# Fitting a minibinder to a site built from β-strands

A site built from β-strands poses two chemical problems. Exposed backbone groups need precisely aligned hydrogen-bond partners, while the side chains between them, here a mixture of hydrophobic, polar and charged groups, need compatible neighbours. Our target is a bacterial organic solvent tolerance-like N-terminal domain-containing protein, and our binder has 64 residues.

Target sequence: MEARKKENLVIFRGDVVAQQKDYTLYSRELHVYYADGQEIKEMIATGDVRIVQSDKVATGEKAVYTKVNRAVVLTGNPQVEQDCDVVKGEKIIIYLDEDKSVVEGSGDNRVTVIMHPKDEKTKAKCR

Starting binder: MKITADIFDIIEAVLEAAGLSREELYKLIEENDADYVEITFDDNDNITLELQNDKKTITFTAKR

Structure prediction before any mutation:
């Protein structure tokens, strides 16, 4: 291991679980980059990333949090699911303090919405 | 295409960007006996609705 890499970087591997506010992140790996004074500057989660808030679940291959933007950028077949309804795109940006998200699409990863019948409320049927 | 939404109702925001309402889509789903509807937005302002069940797939294409 190189000493300089450990001074500002912490790597978690395995079944990663991280919490902030009412968000819980799950992934295979999490890289946490610190600024001087032990403040988190950036976090990079990879491998079957799941971000859970209440009844909403966002998934993807990679999530990048930056303190500057106070936002998580989710990529790698990203989607958000709530009550069996799904939004997919190329990139989903979740602004943690503003209760706002952005879905971007382009090329082969266009913005797509999947909706189920109004009276169909069982989550077992949509899985 | 970029669609900005309240995180609690990102579906509603995406539909609103397409000029659609949940009520219109629920009616369309019911009228066609569909298991779900898939709505796809492309870069040319085209919207594709695909309604599907075990027997059939019905596709509508419109321009925003």
């Amino acid at each position: 291991m190189e000493a300089r890499k450990k001074e500002n970087l912490v790597i978690f591997r395995g079944d990663v679980v991280a919490q902030q506010k009412d968000y819980t992140l799950y992934s295979r790996e999490l890289h946490v980059y610190y600024a001087d004074g032990q403040e988190i500057k950036e976090m990079i989660a990879t491998g079957d990333v799941r971000i859970v808030q209440s009844d909403k679940v966002a998934t993807g291959e990679k999530a990048v949090y930056t303190k500057v933007n106070r936002a998580v950028v989710l990529t790698g077949n990203p989607q958000v699911e709530q009550d069996c309804d799904v939004v997919k795109g190329e990139k989903i940006i979740i602004y943690l303090d503003e209760d706002k998200s952005v879905v971007e699409g382009s090329g082969d990863n266009r913005v797509t919405v999947i909706m189920h019948p109004k009276d169909e409320k069982t989550k077992a049927k949509c899985r | 295409m970029k669609i900005t939404a309240d995180i609690f109702d990102i579906i509603e925001a995406v539909l609103e960007a397409a000029g659609l309402s949940r009520e219109e889509l629920y009616k369309l789903i019911e009228e066609n006996d569909a298991d779900y509807v898939e709505i796809t937005f492309d870069d040319n302002d085209n919207i594709t609705l695909e309604l599907q069940n075990d027997k059939k797939t019905i596709t509508f294409t419109a321009k925003r």

All structures and outcomes here come from computation rather than measurement. Each variant is made from, and compared with, the baseline, meaning the best design so far. The starting binder has no reliably predicted binding position.

## 1. Variant K2R, D35E, V37E

With K2R, D35E and V37E, the predicted association with the target seems to deteriorate. The first two mutations preserve charge, while V37E puts an acid in place of a hydrophobic residue on the binder's second strand. Neither design docks convincingly, so contacts cannot explain the decline.

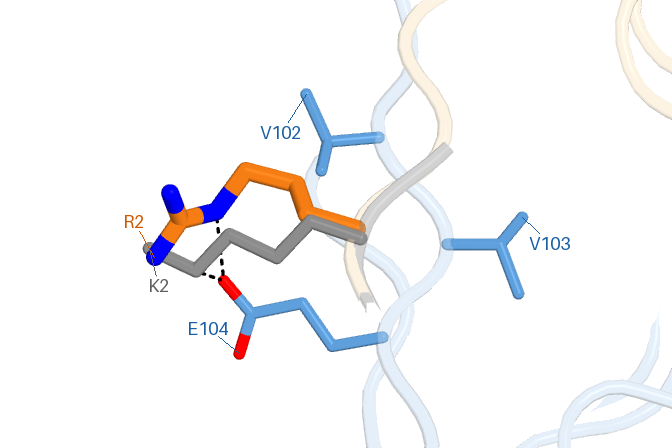
K2R with target Val102, Val103 and Glu104; in close-ups, old side chains are gray, new ones orange and target residues blue. Dashes in these pictures mark polar contacts in a single prediction; a bond that most other predictions lack is treated as absent in the text.

## 2. Variant M1L, D42S

After M1L and D42S, the modelled interface is plausibly as stable as before. The binder's first strand keeps a hydrophobic tip and its second loses a charge, but its placement remains uncertain. The baseline stays.

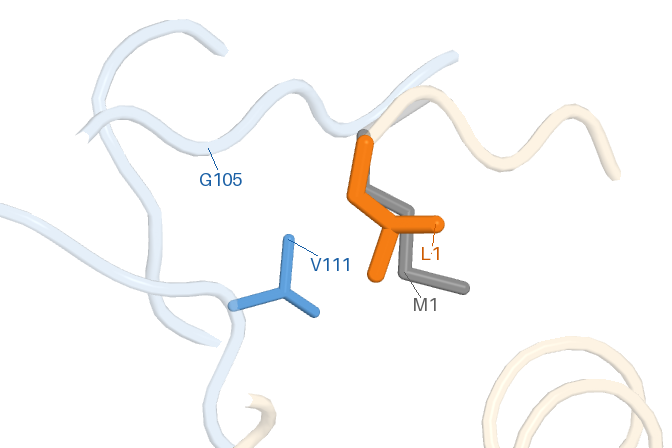
M1L with target Gly105 and Val111.

## 3. Variant E23L, Y26I

The E23L, Y26I variant is predicted to bind about as strongly as the baseline. Both mutations make the binder's second helix more hydrophobic, yet no definite binding arrangement emerges. Neither is kept.

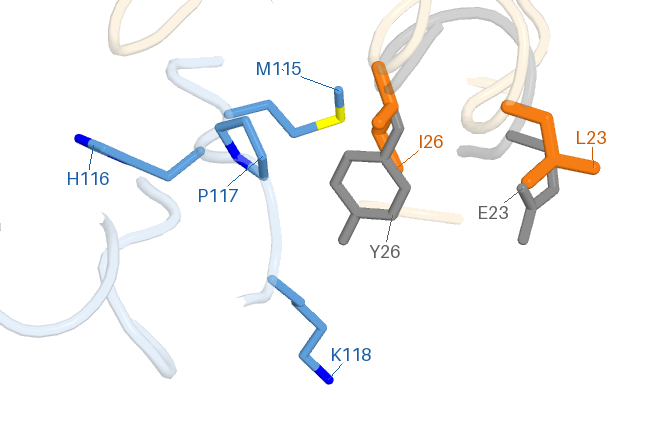
Y26I and E23L with target Met115, His116, Pro117 and Lys118.

## 4. Variant I7N, D9N, F41I

My guess from the predictions is that I7N, D9N and F41I greatly strengthen binding. The binder now takes up a defined position. In its loop, Asn7 forms a backbone hydrogen bond with target Asp99, and Asn9 hydrogen-bonds to target Lys56. On its second strand, Ile41 pairs with the backbone of target Val111.

Asparagine suits turns and isoleucine suits strands, so the mutations may help align the backbone, although their contributions cannot be separated. All three enter the baseline.

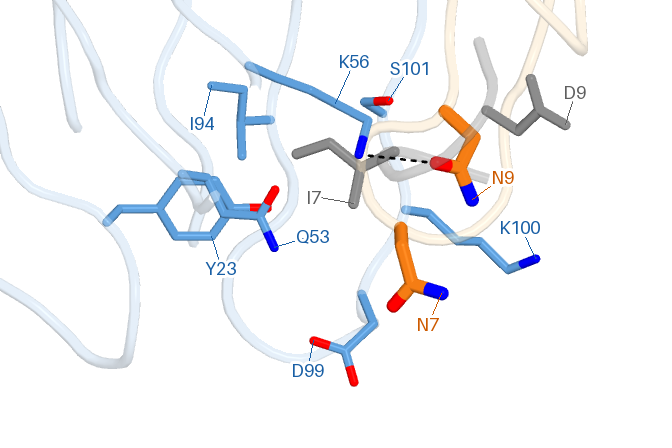
I7N and D9N with target residues including Lys56, Asp99 and Ser101.

## 5. Variant D6S, F8H

In the D6S, F8H variant, predicted binding is weaker than in the baseline. Phe8, in the binder's loop, nestles among target Tyr23, Gln53, Lys56, Ala58, Val80, Ile94 and Ser101. His8 keeps only Lys56 from this group and hydrogen-bonds to target Asp99, perhaps a poor exchange for hydrophobic contact. Binder Asn9 also loses its hydrogen bond, while position 6 stays peripheral.

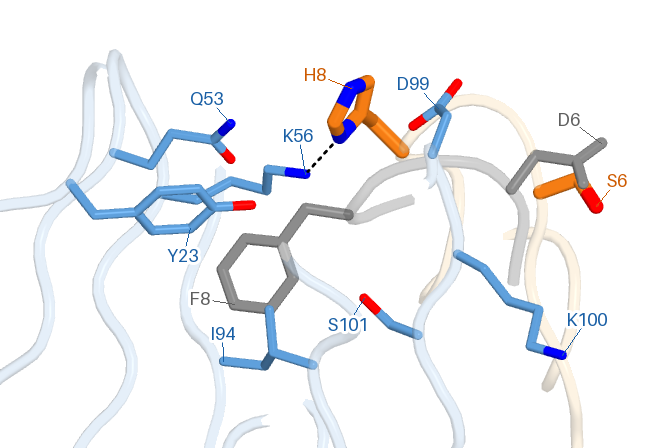
F8H and D6S with target residues including Lys56, Ile94 and Asp99.

## 6. Variant A5I, N7T

With A5I and N7T, the computed association seems to deteriorate sharply. In the baseline, binder Ala5 and Asn7 pair with the backbones of target Ser101 and Asp99; the variant cannot be placed reliably at all. Two β-branched side chains may crowd or distort the junction between strand and loop.

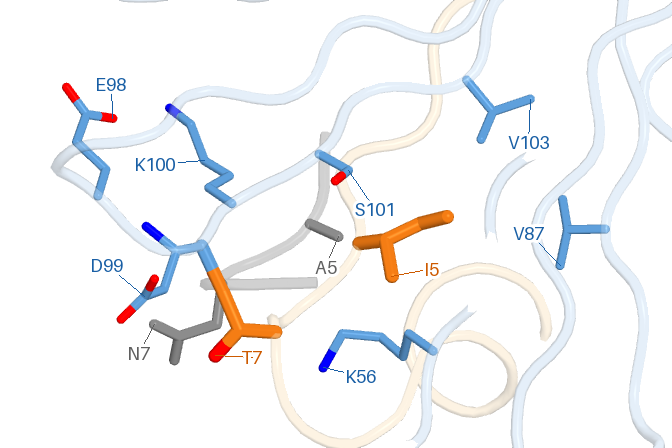
N7T and A5I with target residues including Asp99, Lys100 and Ser101.

## 7. Variant D6N, F8Y, I10V

After D6N, F8Y and I10V, the predicted interface is plausibly less stable. Binder Tyr8 gains a backbone hydrogen bond to target Asp99 but loses the target's Tyr23 and Ala58. In the binder's first helix, the shorter Val10 no longer reaches target Ser101, while binder Asn6 remains marginal. Looser packing may be responsible, even though binder Val14 now meets target Val87.

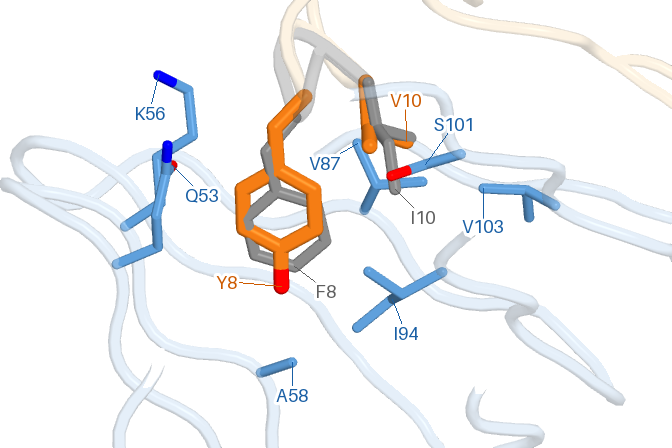
F8Y and I10V with target residues including Ala58, Val87 and Ser101.

## 8. Variant F8L, L25I, V37R

It seems from the model that the F8L, L25I, V37R variant binds far less strongly than the baseline. No dependable binding position survives. Previously, binder Leu25 and Val37 both rested against target Met115, with Val37 also pairing with its backbone. A charged arginine may suit that hydrophobic spot poorly, but losing the binder's Phe8 ring or altering its second helix could also matter.

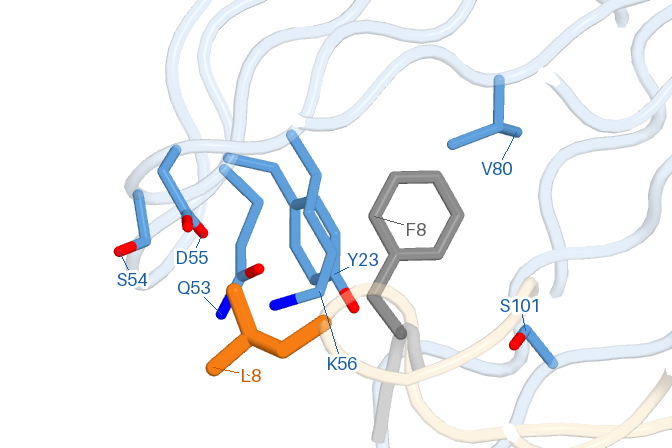
F8L, with the variant superimposed on the earlier design's pose, and target residues including Tyr23, Lys56 and Val80.

## 9. Variant M1F, F8Y, I29T

I expect M1F, F8Y and I29T to weaken binding greatly. Binder Phe1 keeps the backbone bond to target Gly105 but loses methionine's contact with target Val111, perhaps because a rigid ring adapts less readily. Binder Tyr8 again misses target Tyr23 and Ala58, while Thr29 still meets target Pro117.

Elsewhere, binder Lys2, Asn9 and Leu15 lose, respectively, a salt bridge to target Glu104, a hydrogen bond to target Lys56 and contact with target Met115. A new salt bridge from binder Asp33 to target Lys118 apparently cannot compensate.

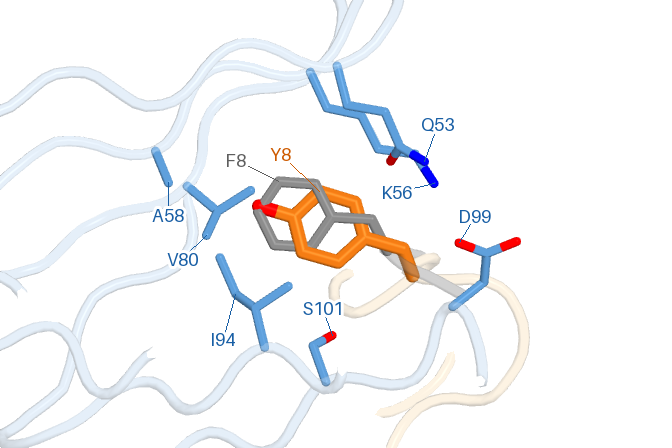
F8Y with target residues including Lys56, Ala58 and Asp99.

## 10. Variant K2I, F8Y, I39M

In the K2I, F8Y, I39M variant, the modelled bond with the target is weaker than in the baseline. Binder Ile2 has no charge to offer target Glu104, and Tyr8 now makes no lasting contact. Binder Met39 retains its pairing with target Val113 but loses target Met115. With binder Met1, Asn9 and Ile10 also shedding contacts, no single cause stands out.

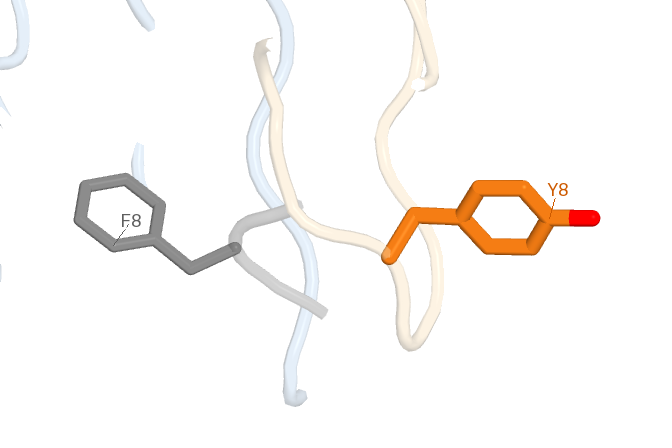
F8Y, with the old binder superimposed on the new pose and no target residue near enough to draw.

## 11. Variant K2L, A5G

With K2L and A5G, the predicted association deteriorates markedly. Binder Leu2 still touches target Val102 and Glu104, but the salt bridge is gone. Binder Gly5 keeps its backbone bond to target Ser101, although glycine's flexibility may loosen the strand. That could account for more distant losses, between binder Met1, Asn9 and Thr40 and target Val111, Lys56 and Thr112, respectively.

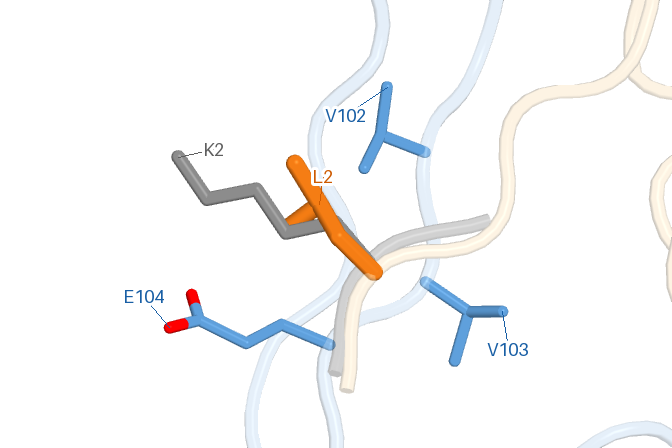
K2L with target Val102, Val103 and Glu104.

## 12. Variant I10L, T40S

After I10L and T40S, the computed interface is plausibly more stable. Binder Leu10 exchanges target Val87 for Val102 while keeping target Ser101 and Val103. Binder Ser40 lies against target Arg110 and Thr112, without threonine's hydrogen bond to the latter.

Binder Leu15 now reaches target Val113, suggesting that leucine at position 10, a good helix former, seats the first helix better. Neither mutation is tested alone, however. The gain comes despite the loss of binder Lys2's salt bridge, and both mutations enter the baseline.

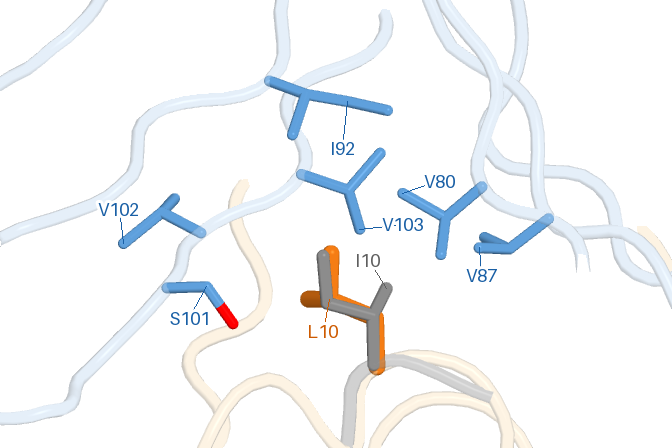
I10L with target residues including Val87, Ser101, Val102 and Val103.

## 13. Variant M1R, T4V, T48I

The M1R, T4V, T48I variant is predicted to bind less strongly than the new baseline. Binder Arg1 keeps the backbone bond to target Gly105 but, like phenylalanine earlier, loses target Val111, which may prefer a flexible, nonpolar partner. Binder Val4 still meets target Val102, and position 48 still only grazes target Arg110. Binder Phe8 loses target Gln53, and Ser40 gains a hydrogen bond to target Thr112.

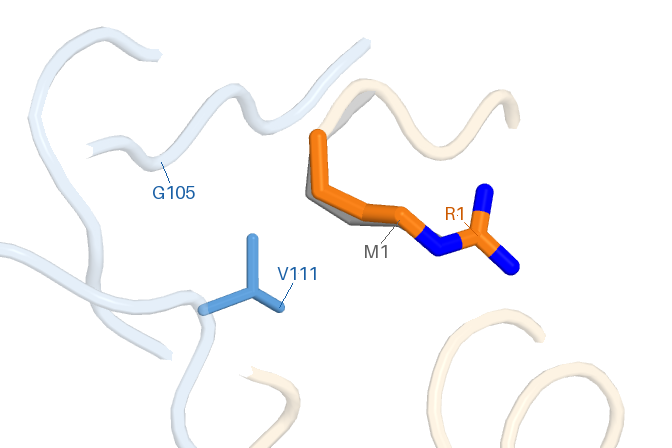
M1R with target Gly105 and Val111.

## 14. Variant F8G, L15I, T48I

My guess from the model is that F8G, L15I and T48I leave binding about unchanged. Binder Gly8 gives up all the ring's packing, but its backbone hydrogen-bonds to target Lys56 and Asp99. Binder Ile15 only skims target Val113 and Met115, and binder Asn9 loses its hydrogen bond.

Meanwhile, binder Thr4 reaches target Lys100, and binder Ile11 reaches target Val113. These gains and the new backbone bonds may offset the losses, so the ring appears dispensable in this combination. The baseline stays.

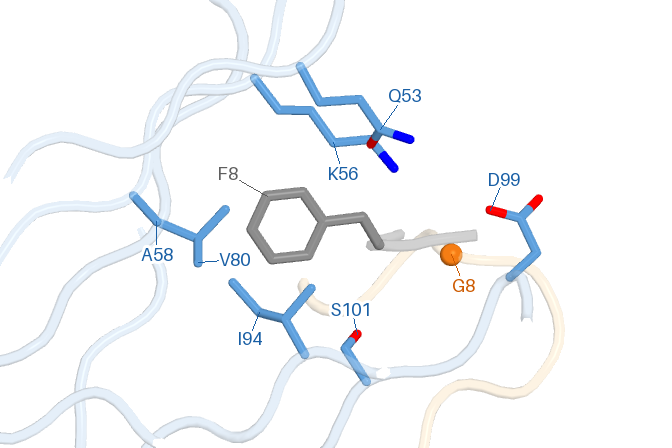
F8G with target residues including Lys56, Val80, Ile94 and Asp99.

## 15. Variant F8D, L10V, I41H

In the F8D, L10V, I41H variant, predicted binding is much weaker than in the baseline. Binder Asp8 forms a salt bridge with target Lys56, but abandons the hydrophobic patch and sits close to target Asp99. Repulsion between the acids may disturb the binder's loop, where Asn7 and Asn9 lose their hydrogen bonds. Binder Val10 trades target Ser101 and Val102 for Val87, while binder His41 preserves the backbone pairing with target Val111.

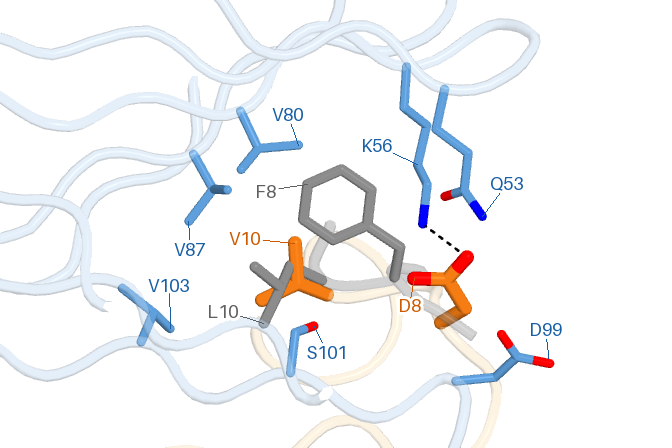
F8D and L10V with target residues including Lys56, Val87, Asp99 and Val103.

## 16. Variant E38L, S40N

With E38L and S40N, the modelled association seems to deteriorate. Both binder positions keep touching target Thr112, and Asn40 adds a hydrogen bond to it, so the local contacts do not explain the decline. The lost contact between binder Leu15 and target Val113 may contribute.

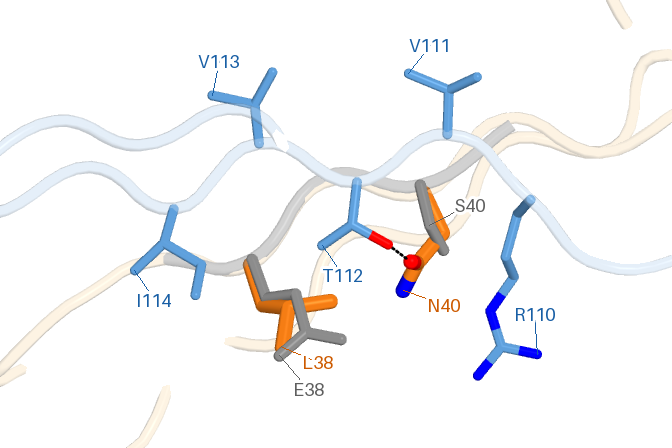
S40N and E38L with target residues Arg110 through Ile114.

## What this target wants from a binder

The best design is variant 12, carrying I7N, D9N, I10L, T40S and F41I. Its interface is confidently predicted, and it is expected to bind far better than the starting design.

Final binder: MKITADNFNLIEAVLEAAGLSREELYKLIEENDADYVEISIDDNDNITLELQNDKKTITFTAKR

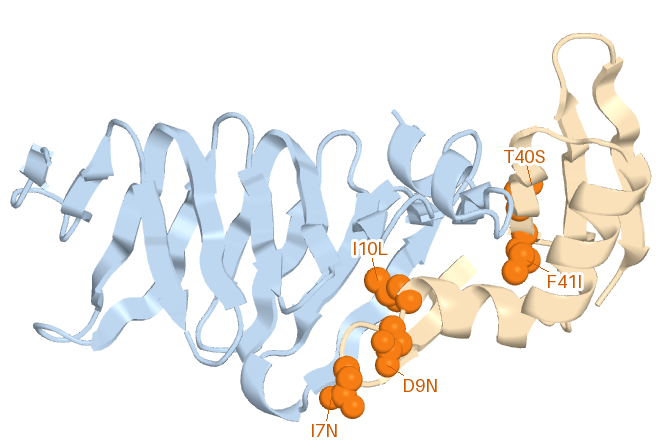
The final complex, with the target pale blue, the binder pale orange and side chains that differ from the start as orange spheres.

The predictions favor backbone pairing along two stretches. Binder residues 1, 3, 5 and 7 pair with target Gly105, Val103, Ser101 and Asp99, and binder residues 37, 39 and 41 with target Met115, Val113 and Val111. The preferred binder side chains include flexible, nonpolar Met1, small Ala5 and strand-forming Val37, Ile39 and Ile41.

They also favor hydrophobic cover from the binder's helices: Leu10, Ile11, Val14 and Leu15 over the target's valines, and Leu25, Tyr26 and Ile29 around target Met115 and Pro117. Binder Arg22 adds a salt bridge to target Asp85. In the binder's loop, the favored arrangement is asparagine at 7 and 9 flanking Phe8, although glycine at 8 holds level in one combination.

Because mutations always come in groups, the cautions are tentative. The predictions lean against histidine, tyrosine, leucine or aspartate at binder position 8, isoleucine or glycine at 5, valine at 10, a ring or charge at 1, and charge at 37. Overall, they favor preserving strand pairing and hydrophobic fit over adding an isolated hydrogen bond or salt bridge.